The starting design is an 81-residue helical minibinder, modelled against a bacterial GrpB family protein.

Target sequence: MVIVSSYDQAWPERFAEARAEILAVAGDRFTEVEHVGSTSVPGLPAKPIIDIAALAPDLDAVPPGLFDGLGYRAEDFGAPGRLLFVRRAGDVRTHHLHVFPPTNWEYNKERVLAAHLRKYPEAARRYGELKQKLAASGMTGDAYTRAKTGLIQELSDAARAERGLPPEPVWEE

Starting design: MITKEEVYEILKKQSKKVMRKLRKFLTKNDPFFEEDLENSEGFNGFDVVVGALYRYIKKTGKITTPEELKKFLDELEKSKN

Folding the sequences together gives this model.
């Protein structure tokens, strides 16, 4: 079952706590650490997962076990040239740490979409309503994700156009 | 041993039909695939498919070369859903 929670005022605080813990371990391996994903957008209903984007000037300086003490485990992510760490409470994901090199920092999909949704509250409203509608219908997994793709493509195109970038396909059906 | 980069490049060239069948295969054969899709915000879905297929390859050892992956995908395309 997909859980889409109303916006929780505690999400920025959970990010700030996570950021401090991550930087204490990573030190100068990360030069930027920012809140991304739906929990970074005020008022936006979301799965309660704190998505974090970090800039690592040297990905090779970030070994897979670096964050074991914080409960993050390195995971295989499909795109080459970036890292993913996932923190769980039991079987429930609570945090995603996405690590990017400089060549994929400025305009990566995570940062671009989050910034767009923060800038345009009506776009955030449309997205939140769609997610809540799909979750309430009992839609899950691949079907849920694919049903969102049309709107995500529209929002991505708009965000990229505003930055002078060509459209980039989101994963679609 | 096939690399994740090789998996990524091969899947980039596949048709929508093949990718649809691959997603159905992964739903049955990778216990994390559906959760990963749900958590992707809808715009990293291709990357989730690559990751799940790579996990399957590493876990089972059944596909070890780019040629074997292409053969697997061809067989998948020809299968009855």
């Amino acid at each position: 079952m997909v859980i889409v929670s109303s916006y929780d005022q505690a999400w920025p605080e959970r990010f700030a706590e996570a950021r401090a813990e991550i930087l204490a371990v990573a030190g100068d391996r990360f030069t930027e650490v920012e809140h991304v994903g739906s929990t970074s957008v005020p008022g936006l209903p979301a799965k309660p997962i704190i998505d974090i984007a970090a800039l690592a000037p040297d990905l090779d300086a970030v070994p897979p076990g670096l964050f074991d003490g914080l409960g993050y485990r390195a995971e295989d992510f499909g795109a080459p040239g970036r890292l993913l760490f996932v923190r769980r409470a039991g079987d429930v994901r609570t945090h995603h740490l996405h690590v990017f090199p400089p060549t994929n920092w400025e305009y990566n999909k995570e940062r671009v979409l989050a910034a767009h949704l923060r800038k345009y509250p009506e776009a955030a409203r449309r997205y939140g309503e769609l997610k809540q509608k799909l979750a309430a219908s009992g839609m899950t997994g691949d079907a849920y994700t694919r049903a969102k793709t049309g709107l995500i493509q529209e929002l991505s195109d708009a965000a990229r156009a505003e930055r002078g970038l060509p459209p980039e396909p989101v994963w679609e059906e | 041993m096939i690399t994740k980069e090789e998996v990524y490049e091969i899947l980039k060239k596949q048709s929508k039909k093949v990718m649809r069948k691959l997603r159905k295969f992964l739903t049955k054969n990778d216990p994390f695939f559906e959760e990963d899709l749900e958590n992707s915000e809808g715009f990293n879905g291709f990357d989730v498919v690559v990751g799940a297929l790579y996990r399957y390859i590493k876990k089972t050892g059944k596909i070890t070369t780019p040629e074997e992956l292409k053969k697997f995908l061809d067989e998948l395309e020809k299968s009855k859903n």

The binder's third helix and the loop after it lie along a mixed surface that includes target Arg93, Gly141, Thr145 and Leu113. Its first and fourth helices meet the target loop from Asp76 to Pro80, while its second reaches target Asp142 and Glu173. Structures and outcomes alike are computed, with no assay behind them. Each round makes one substitution in the current lead, the best design so far.

Round 1 changes Asp36 to Gln in the binder's third helix, where the aspartate forms a salt bridge with target Arg93. The predicted binding verdict is neutral. Gln36 hydrogen-bonds to target Glu75 instead, and binder Glu5 picks up target Pro80. The new contacts may offset the lost charge pair. Asp36 stays.

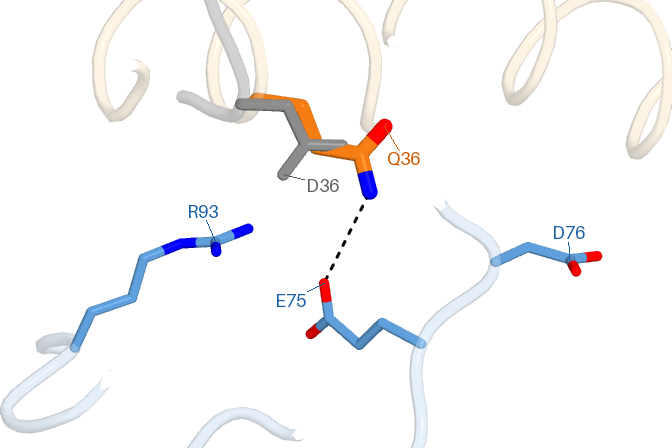
Asp36 to Gln near target Glu75, Asp76 and Arg93, with the old side chain gray, the new one orange and target residues blue. Only one of the repeated predictions is pictured each time, with dashes for its possible hydrogen bonds; a bond that most other predictions lack is treated as absent in the text.

Round 2 takes binder Asn44 to Ala. This loop asparagine rests against target Phe77 and hydrogen-bonds to target Glu110. Once alanine is in the sequence, affinity is expected to be about the same. Ala44 only grazes target Val170, so the amide's contacts appear dispensable in this design. The substitution is not kept.

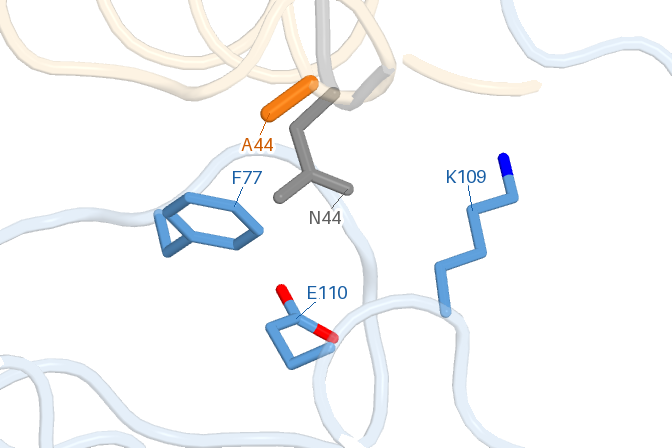
Asn44 to Ala, with target Phe77, Lys109 and Glu110.

Round 3 tries Phe43 to Pro in the same binder loop. The ring lies against target Lys109, Glu110, Leu113, Ile152 and Val170. Where proline is placed, predicted affinity is preserved. Pro43 keeps all these neighbors except Ile152, and its backbone hydrogen-bonds to target Lys109, which also pairs with binder Asp47. The site does not seem to require an aromatic ring. The starting design remains the current lead.

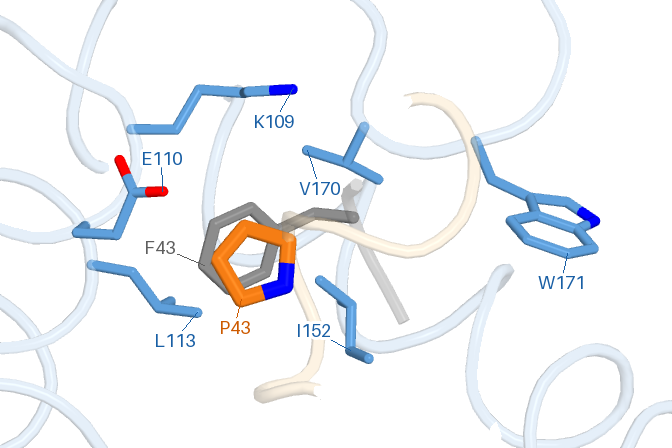
Phe43 to Pro, with target Lys109, Glu110, Leu113, Ile152, Val170 and Trp171.

Round 4 changes Phe43 to Gln, again replacing the binder ring that sits between target Lys109, Leu113 and their neighbors. Introduced into the current lead, glutamine produces a predicted gain in binding. It retains the packing on target Lys109, Leu113, Ile152 and Val170 and hydrogen-bonds to the Lys109 backbone. Binder Glu38 gains a salt bridge with target Lys47, and the backbones of binder Glu38 and Gly42 bond to target Thr145 and Thr149. A slimmer, flexible side chain may let this whole stretch settle more closely. Gln43 is carried forward.

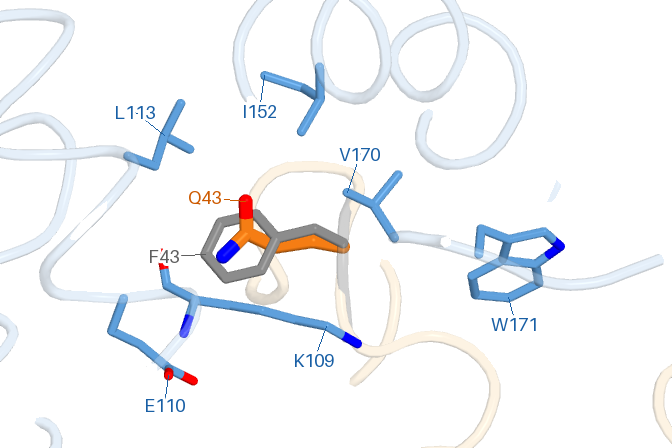
Phe43 to Gln, with target Lys109, Glu110, Leu113, Ile152, Val170 and Trp171.

Round 5 substitutes Asn39 to Asp in the binder's third helix, where the asparagine now leans on target His96. The variant is computed to be beneficial. Asp39 keeps that contact and adds salt bridges to target Lys47 and Arg93. Aspartate has nearly the shape of asparagine, so the gain probably comes from placing a negative charge between two positive groups without disturbing the fit. The current lead now carries Asp39 and Gln43.

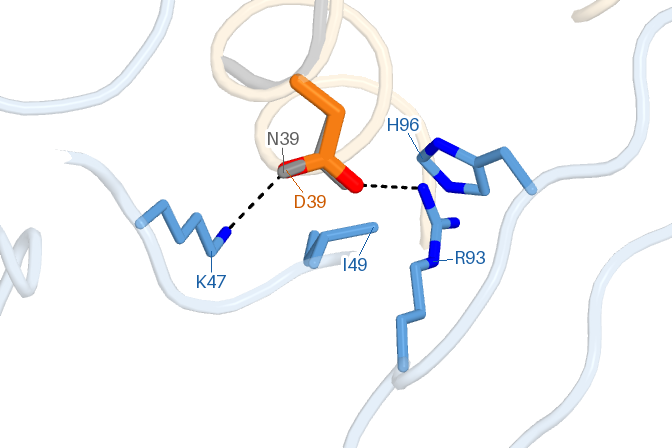
Asn39 to Asp, with target Lys47, Ile49, Arg93 and His96.

Round 6 changes Asp47 to Phe in the binder's fourth helix. The aspartate lies along target Phe77, Gly78 and Ala79, with a backbone-to-backbone hydrogen bond to Gly78. Looking at this substitution, the predicted binding verdict is strongly unfavorable. Phe47 keeps the same contacts, but binder Lys4, Tyr8 and Gln43 lose their holds on target Asp76, Gly78 and Ile152, respectively. The bulky ring may push neighboring parts of the interface out of place. Asp47 stays.

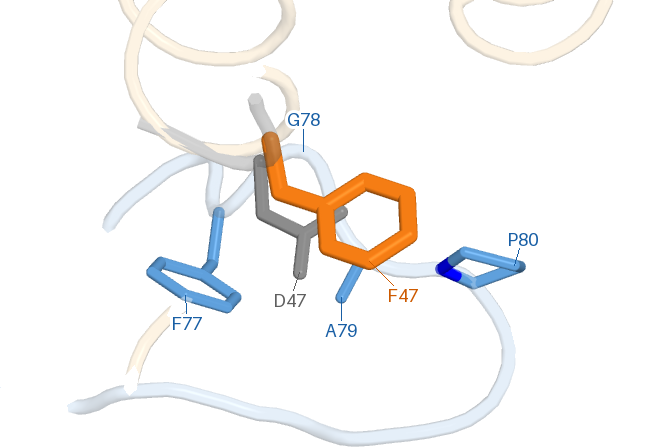
Asp47 to Phe, with target Phe77, Gly78, Ala79 and Pro80.

Round 7 takes Leu37 to Lys in the binder's third helix. Leucine nestles against target Asp142, Thr145 and Trp171, and its backbone hydrogen-bonds to Thr145. With lysine in the sequence, affinity is expected to be much lower. Lys37 still touches Trp171 and forms a salt bridge with Asp142, but binder Arg23 loses its own bridge to that aspartate. The backbone bonds from binder positions 37 and 38 to Thr145 also go. Lysine seems merely to take over an existing charge partner while giving up useful nonpolar packing. Leu37 is retained.

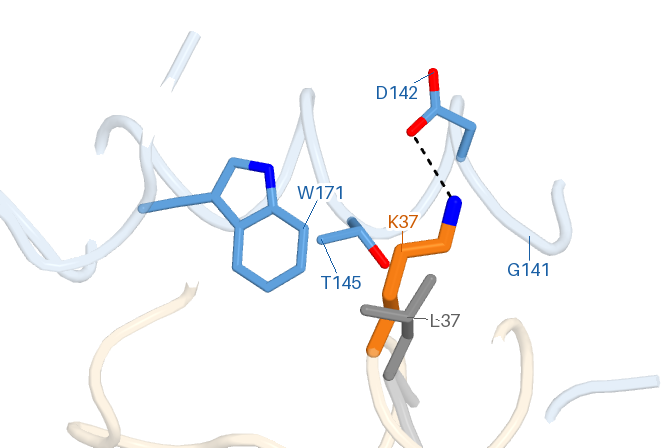
Leu37 to Lys, with target Gly141, Asp142, Thr145 and Trp171.

Round 8 tries Gln43 to Asp, replacing the binder side chain that contacts target Lys109, Leu113, Ile152 and Val170. Where this substitution is made, predicted affinity falls sharply. Asp43 has only a backbone hydrogen bond to Lys109, and binder Asn44 loses its bonds to target Glu110 and Val170. A short, charged group probably suits this largely nonpolar patch poorly, whereas phenylalanine, proline and glutamine can all pack against it. The current lead is unchanged.

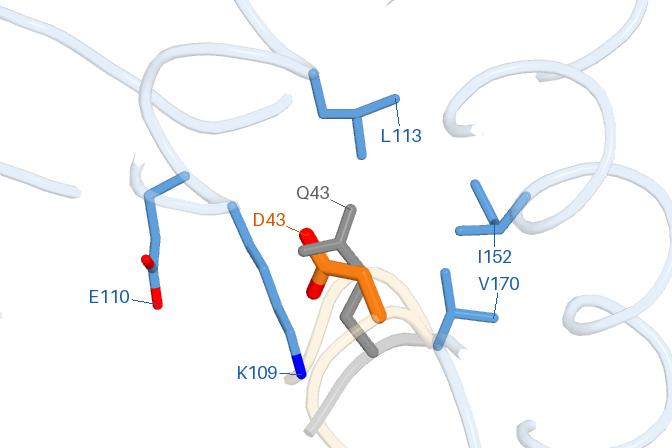
Gln43 to Asp, with target Lys109, Glu110, Leu113, Ile152 and Val170.

Round 9 changes Gly51 to Glu in the binder's fourth helix, at a point that just brushes target Asp76 and Gly78. In the current lead, glutamate produces a large predicted loss in binding. The model cannot place this variant reliably, so there are no new contacts to read. Crowding of the target loop and repulsion from its Asp76 are plausible causes, but both are guesses. Gly51 stays.

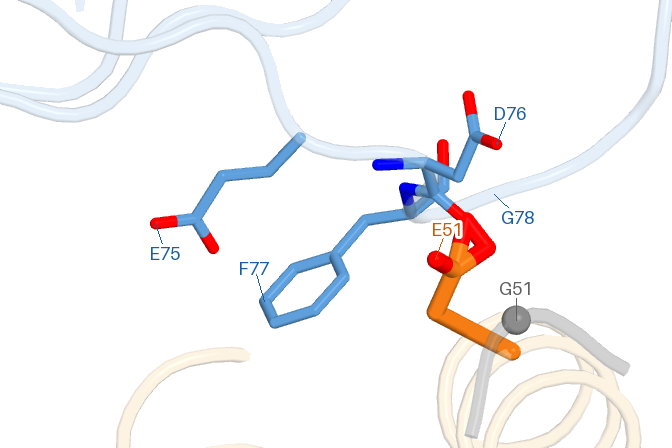
Gly51 to Glu, with target Glu75, Asp76, Phe77 and Gly78.

Round 10 substitutes Gln43 to Trp, at the binder position resting on target Lys109, Leu113, Ile152 and Val170. The computed verdict is severely detrimental. Trp43 leaves that patch for target Phe77, His96 and His98, and binder Asn44 loses its backbone bond to Val170. The indole is probably too large for a site that accepts phenylalanine, and its new neighbors do not appear to compensate. Gln43 is retained.

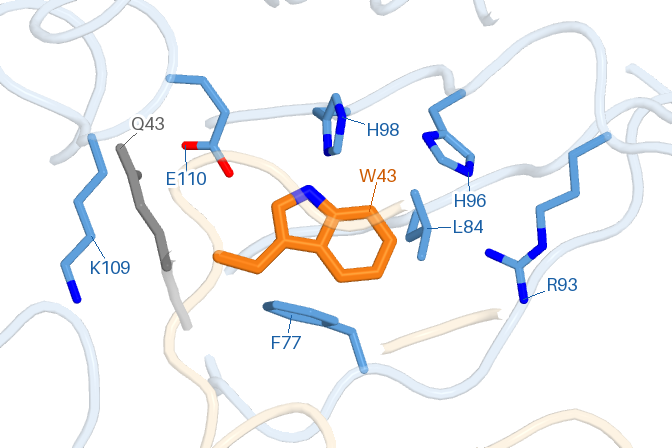
Gln43 to Trp, with target Phe77, His96, His98, Lys109 and Glu110 among the residues drawn.

Round 11 takes binder Asn44 to Arg. The asparagine touches target Phe77, hydrogen-bonds to target Glu110 and pairs its backbone with that of target Val170. For this substitution, the predicted binding verdict is strongly unfavorable. Arg44 makes only glancing contact with Val170, while binder Leu37 and Gln43 lose packing on target Thr145 and Ile152. Alanine was tolerated in the starting design, so the trouble is more likely arginine's length or charge than the missing amide. Asn44 stays.

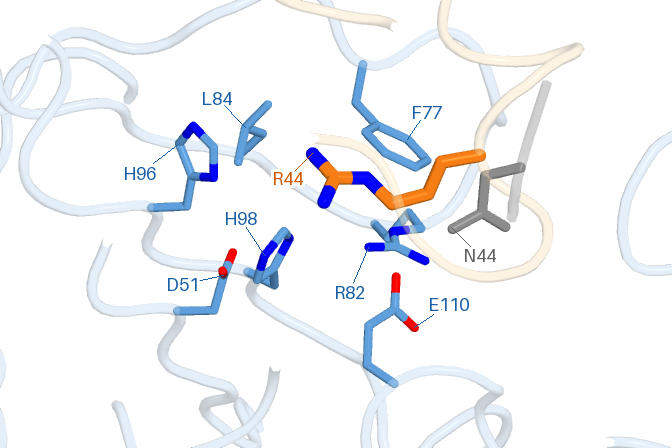
Asn44 to Arg, with target Asp51, Phe77, Arg82, His96, His98 and Glu110 among the residues drawn.

Round 12 changes Gly45 to Ala at the start of the binder's fourth helix, where glycine lightly touches target Val170 and Trp171. Once the methyl group is added, affinity is expected to be lower. Ala45 presses against Trp171, but binder Gln43 loses target Ile152 and binder Asn44 loses its backbone bond to Val170. Even this small addition may lift the adjoining loop from its seat. Gly45 is kept.

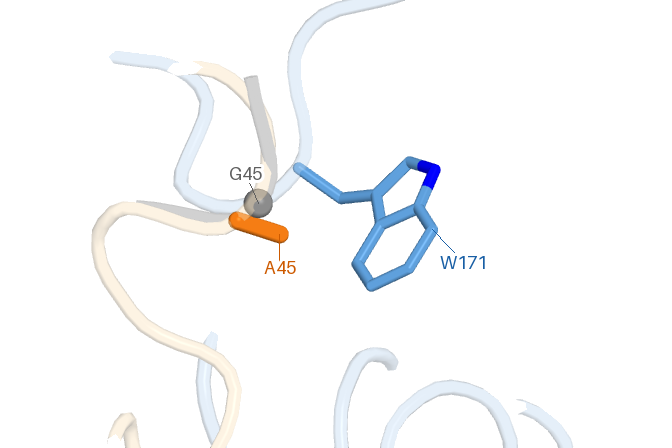
Gly45 to Ala, beside target Trp171.

Round 13 tries Glu41 to Gly in the binder loop. The glutamate hydrogen-bonds to target Tyr127 and to both the side chain and backbone of target Ser38, although it lies near the like-charged target Asp51. Where glycine takes its place, predicted affinity drops steeply. Only a backbone bond to Tyr127 is left, and binder Gln43 and Asn44 lose contacts with target Ile152 and Val170. The carboxylate appears to anchor the loop, outweighing any repulsion, and glycine's flexibility may add to the cost. Glu41 stays.

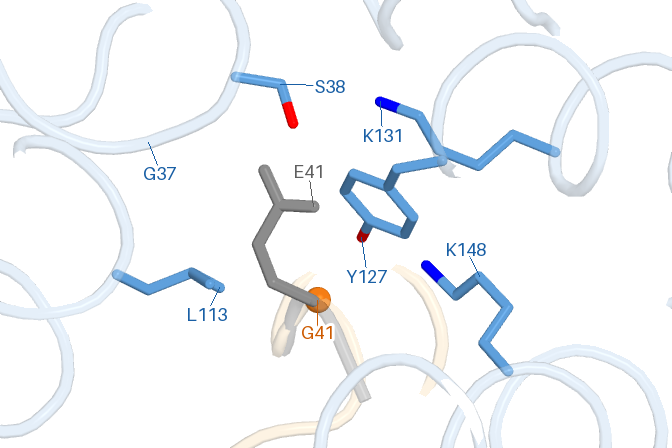
Glu41 to Gly, with target Gly37, Ser38, Leu113, Tyr127, Lys131 and Lys148.

Round 14 substitutes Ser40 to Ala at the end of the binder's third helix, where serine skims target Thr145 and Trp171. Introduced into the current lead, alanine produces no net change in predicted binding. It makes no consistent contact with the target, and binder Leu37 loses its packing on Thr145. The hydroxyl seems to contribute little. The substitution is not carried forward.

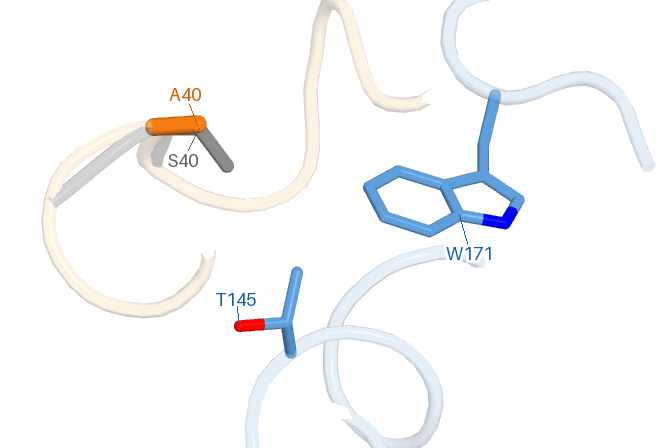
Ser40 to Ala, with target Thr145 and Trp171.

Round 15 changes Lys4 to Val in the binder's first helix. Lysine forms a salt bridge with target Asp76 and hydrogen-bonds to the backbone of target Phe77. The variant is computed to be inconsequential. Val4 gives up both bonds and only skirts target Gly78. These polar contacts may be worth little because water competes for them, and binder Lys58 offers Asp76 another partner. Lys4 remains.

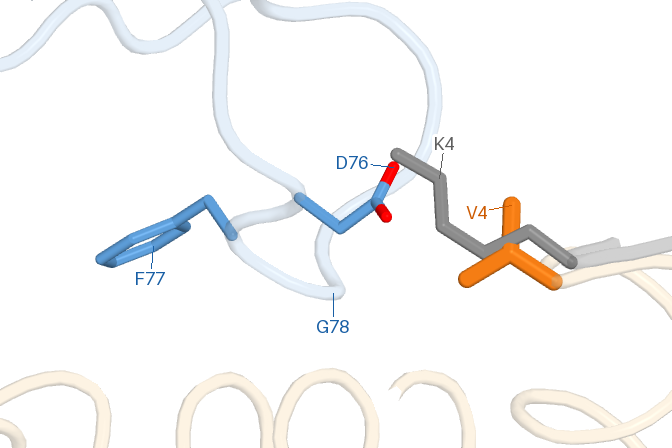
Lys4 to Val, with target Asp76, Phe77 and Gly78.

Round 16 takes binder Asp36 to Asn, at the position that forms a salt bridge with target Arg93. The predicted binding verdict is strongly unfavorable. Asn36 still reaches Arg93, but through a hydrogen bond alone. Lost charge is an incomplete explanation, since neutral glutamine was tolerated in round 1. Glutamine's bond to target Glu75 may matter, as may the different parent design, and the contacts do not settle it. Asp36 stays.

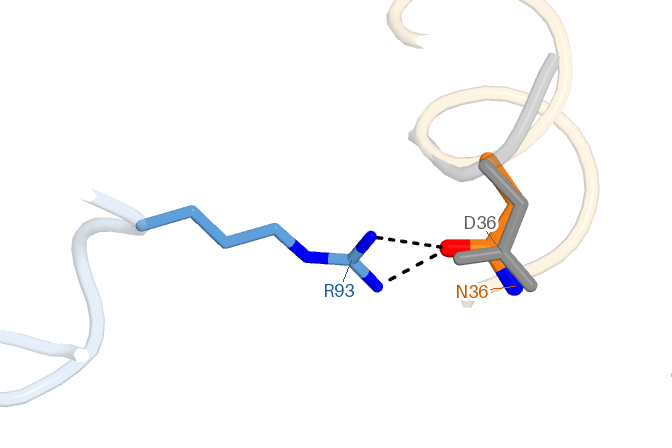
Asp36 to Asn, beside target Arg93.

Round 17 changes Glu35 to Tyr in the binder's third helix, where glutamate both lies against target Arg93 and forms a salt bridge with it. With tyrosine in the sequence, affinity is expected to be much lower. Tyr35 loses Arg93 and makes only slight contact with target Lys47. The ring apparently replaces neither the charge pairing nor the packing. Glu35 is retained.

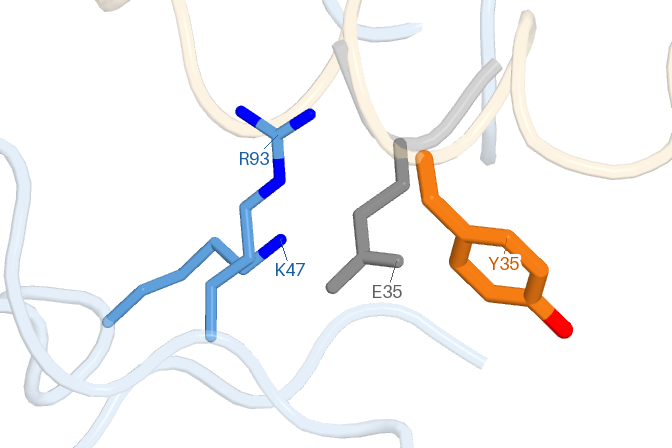
Glu35 to Tyr, with target Lys47 and Arg93.

The best design overall is the one from round 5, carrying Phe43 to Gln and Asn39 to Asp. It is predicted to bind far better than the start, and its interface is modelled with confidence.

Final design: MITKEEVYEILKKQSKKVMRKLRKFLTKNDPFFEEDLEDSEGQNGFDVVVGALYRYIKKTGKITTPEELKKFLDELEKSKN

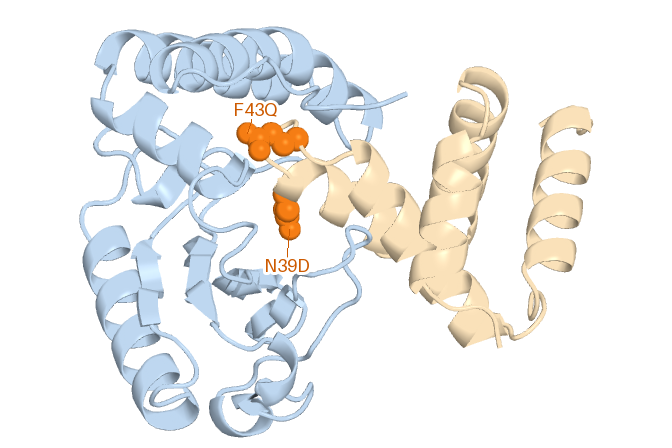
The whole final complex, with the target pale blue, the binder pale orange and the side chains that differ from the start as orange spheres.

For this target, the predictions favor an acidic face on the binder's third helix. Glu35, Asp36 and Asp39 gather around target Arg93, while Glu38 and Asp39 meet target Lys47. Between these acids, nonpolar binder Leu37 suits target Thr145 and Trp171 better than lysine does. In the binder loop, the predictions favor Glu41 for its hydrogen bonds to target Ser38 and Tyr127, and an uncharged side chain of moderate size at position 43 against target Leu113, Ile152 and Val170, with glutamine the best of those tried.

They also favor little bulk where the binder runs close to the target: glycine at binder positions 45 and 51, and small residues at 44 and 47. Binder Lys4 and Ser40 look more forgiving, though neither replacement helps. The substitutions to avoid are those that remove the acids at 35 or 41, put asparagine at 36 or lysine at 37, place aspartate or tryptophan at 43, or crowd the loop and fourth helix. A new contact is of little predicted value when it costs the contacts around it.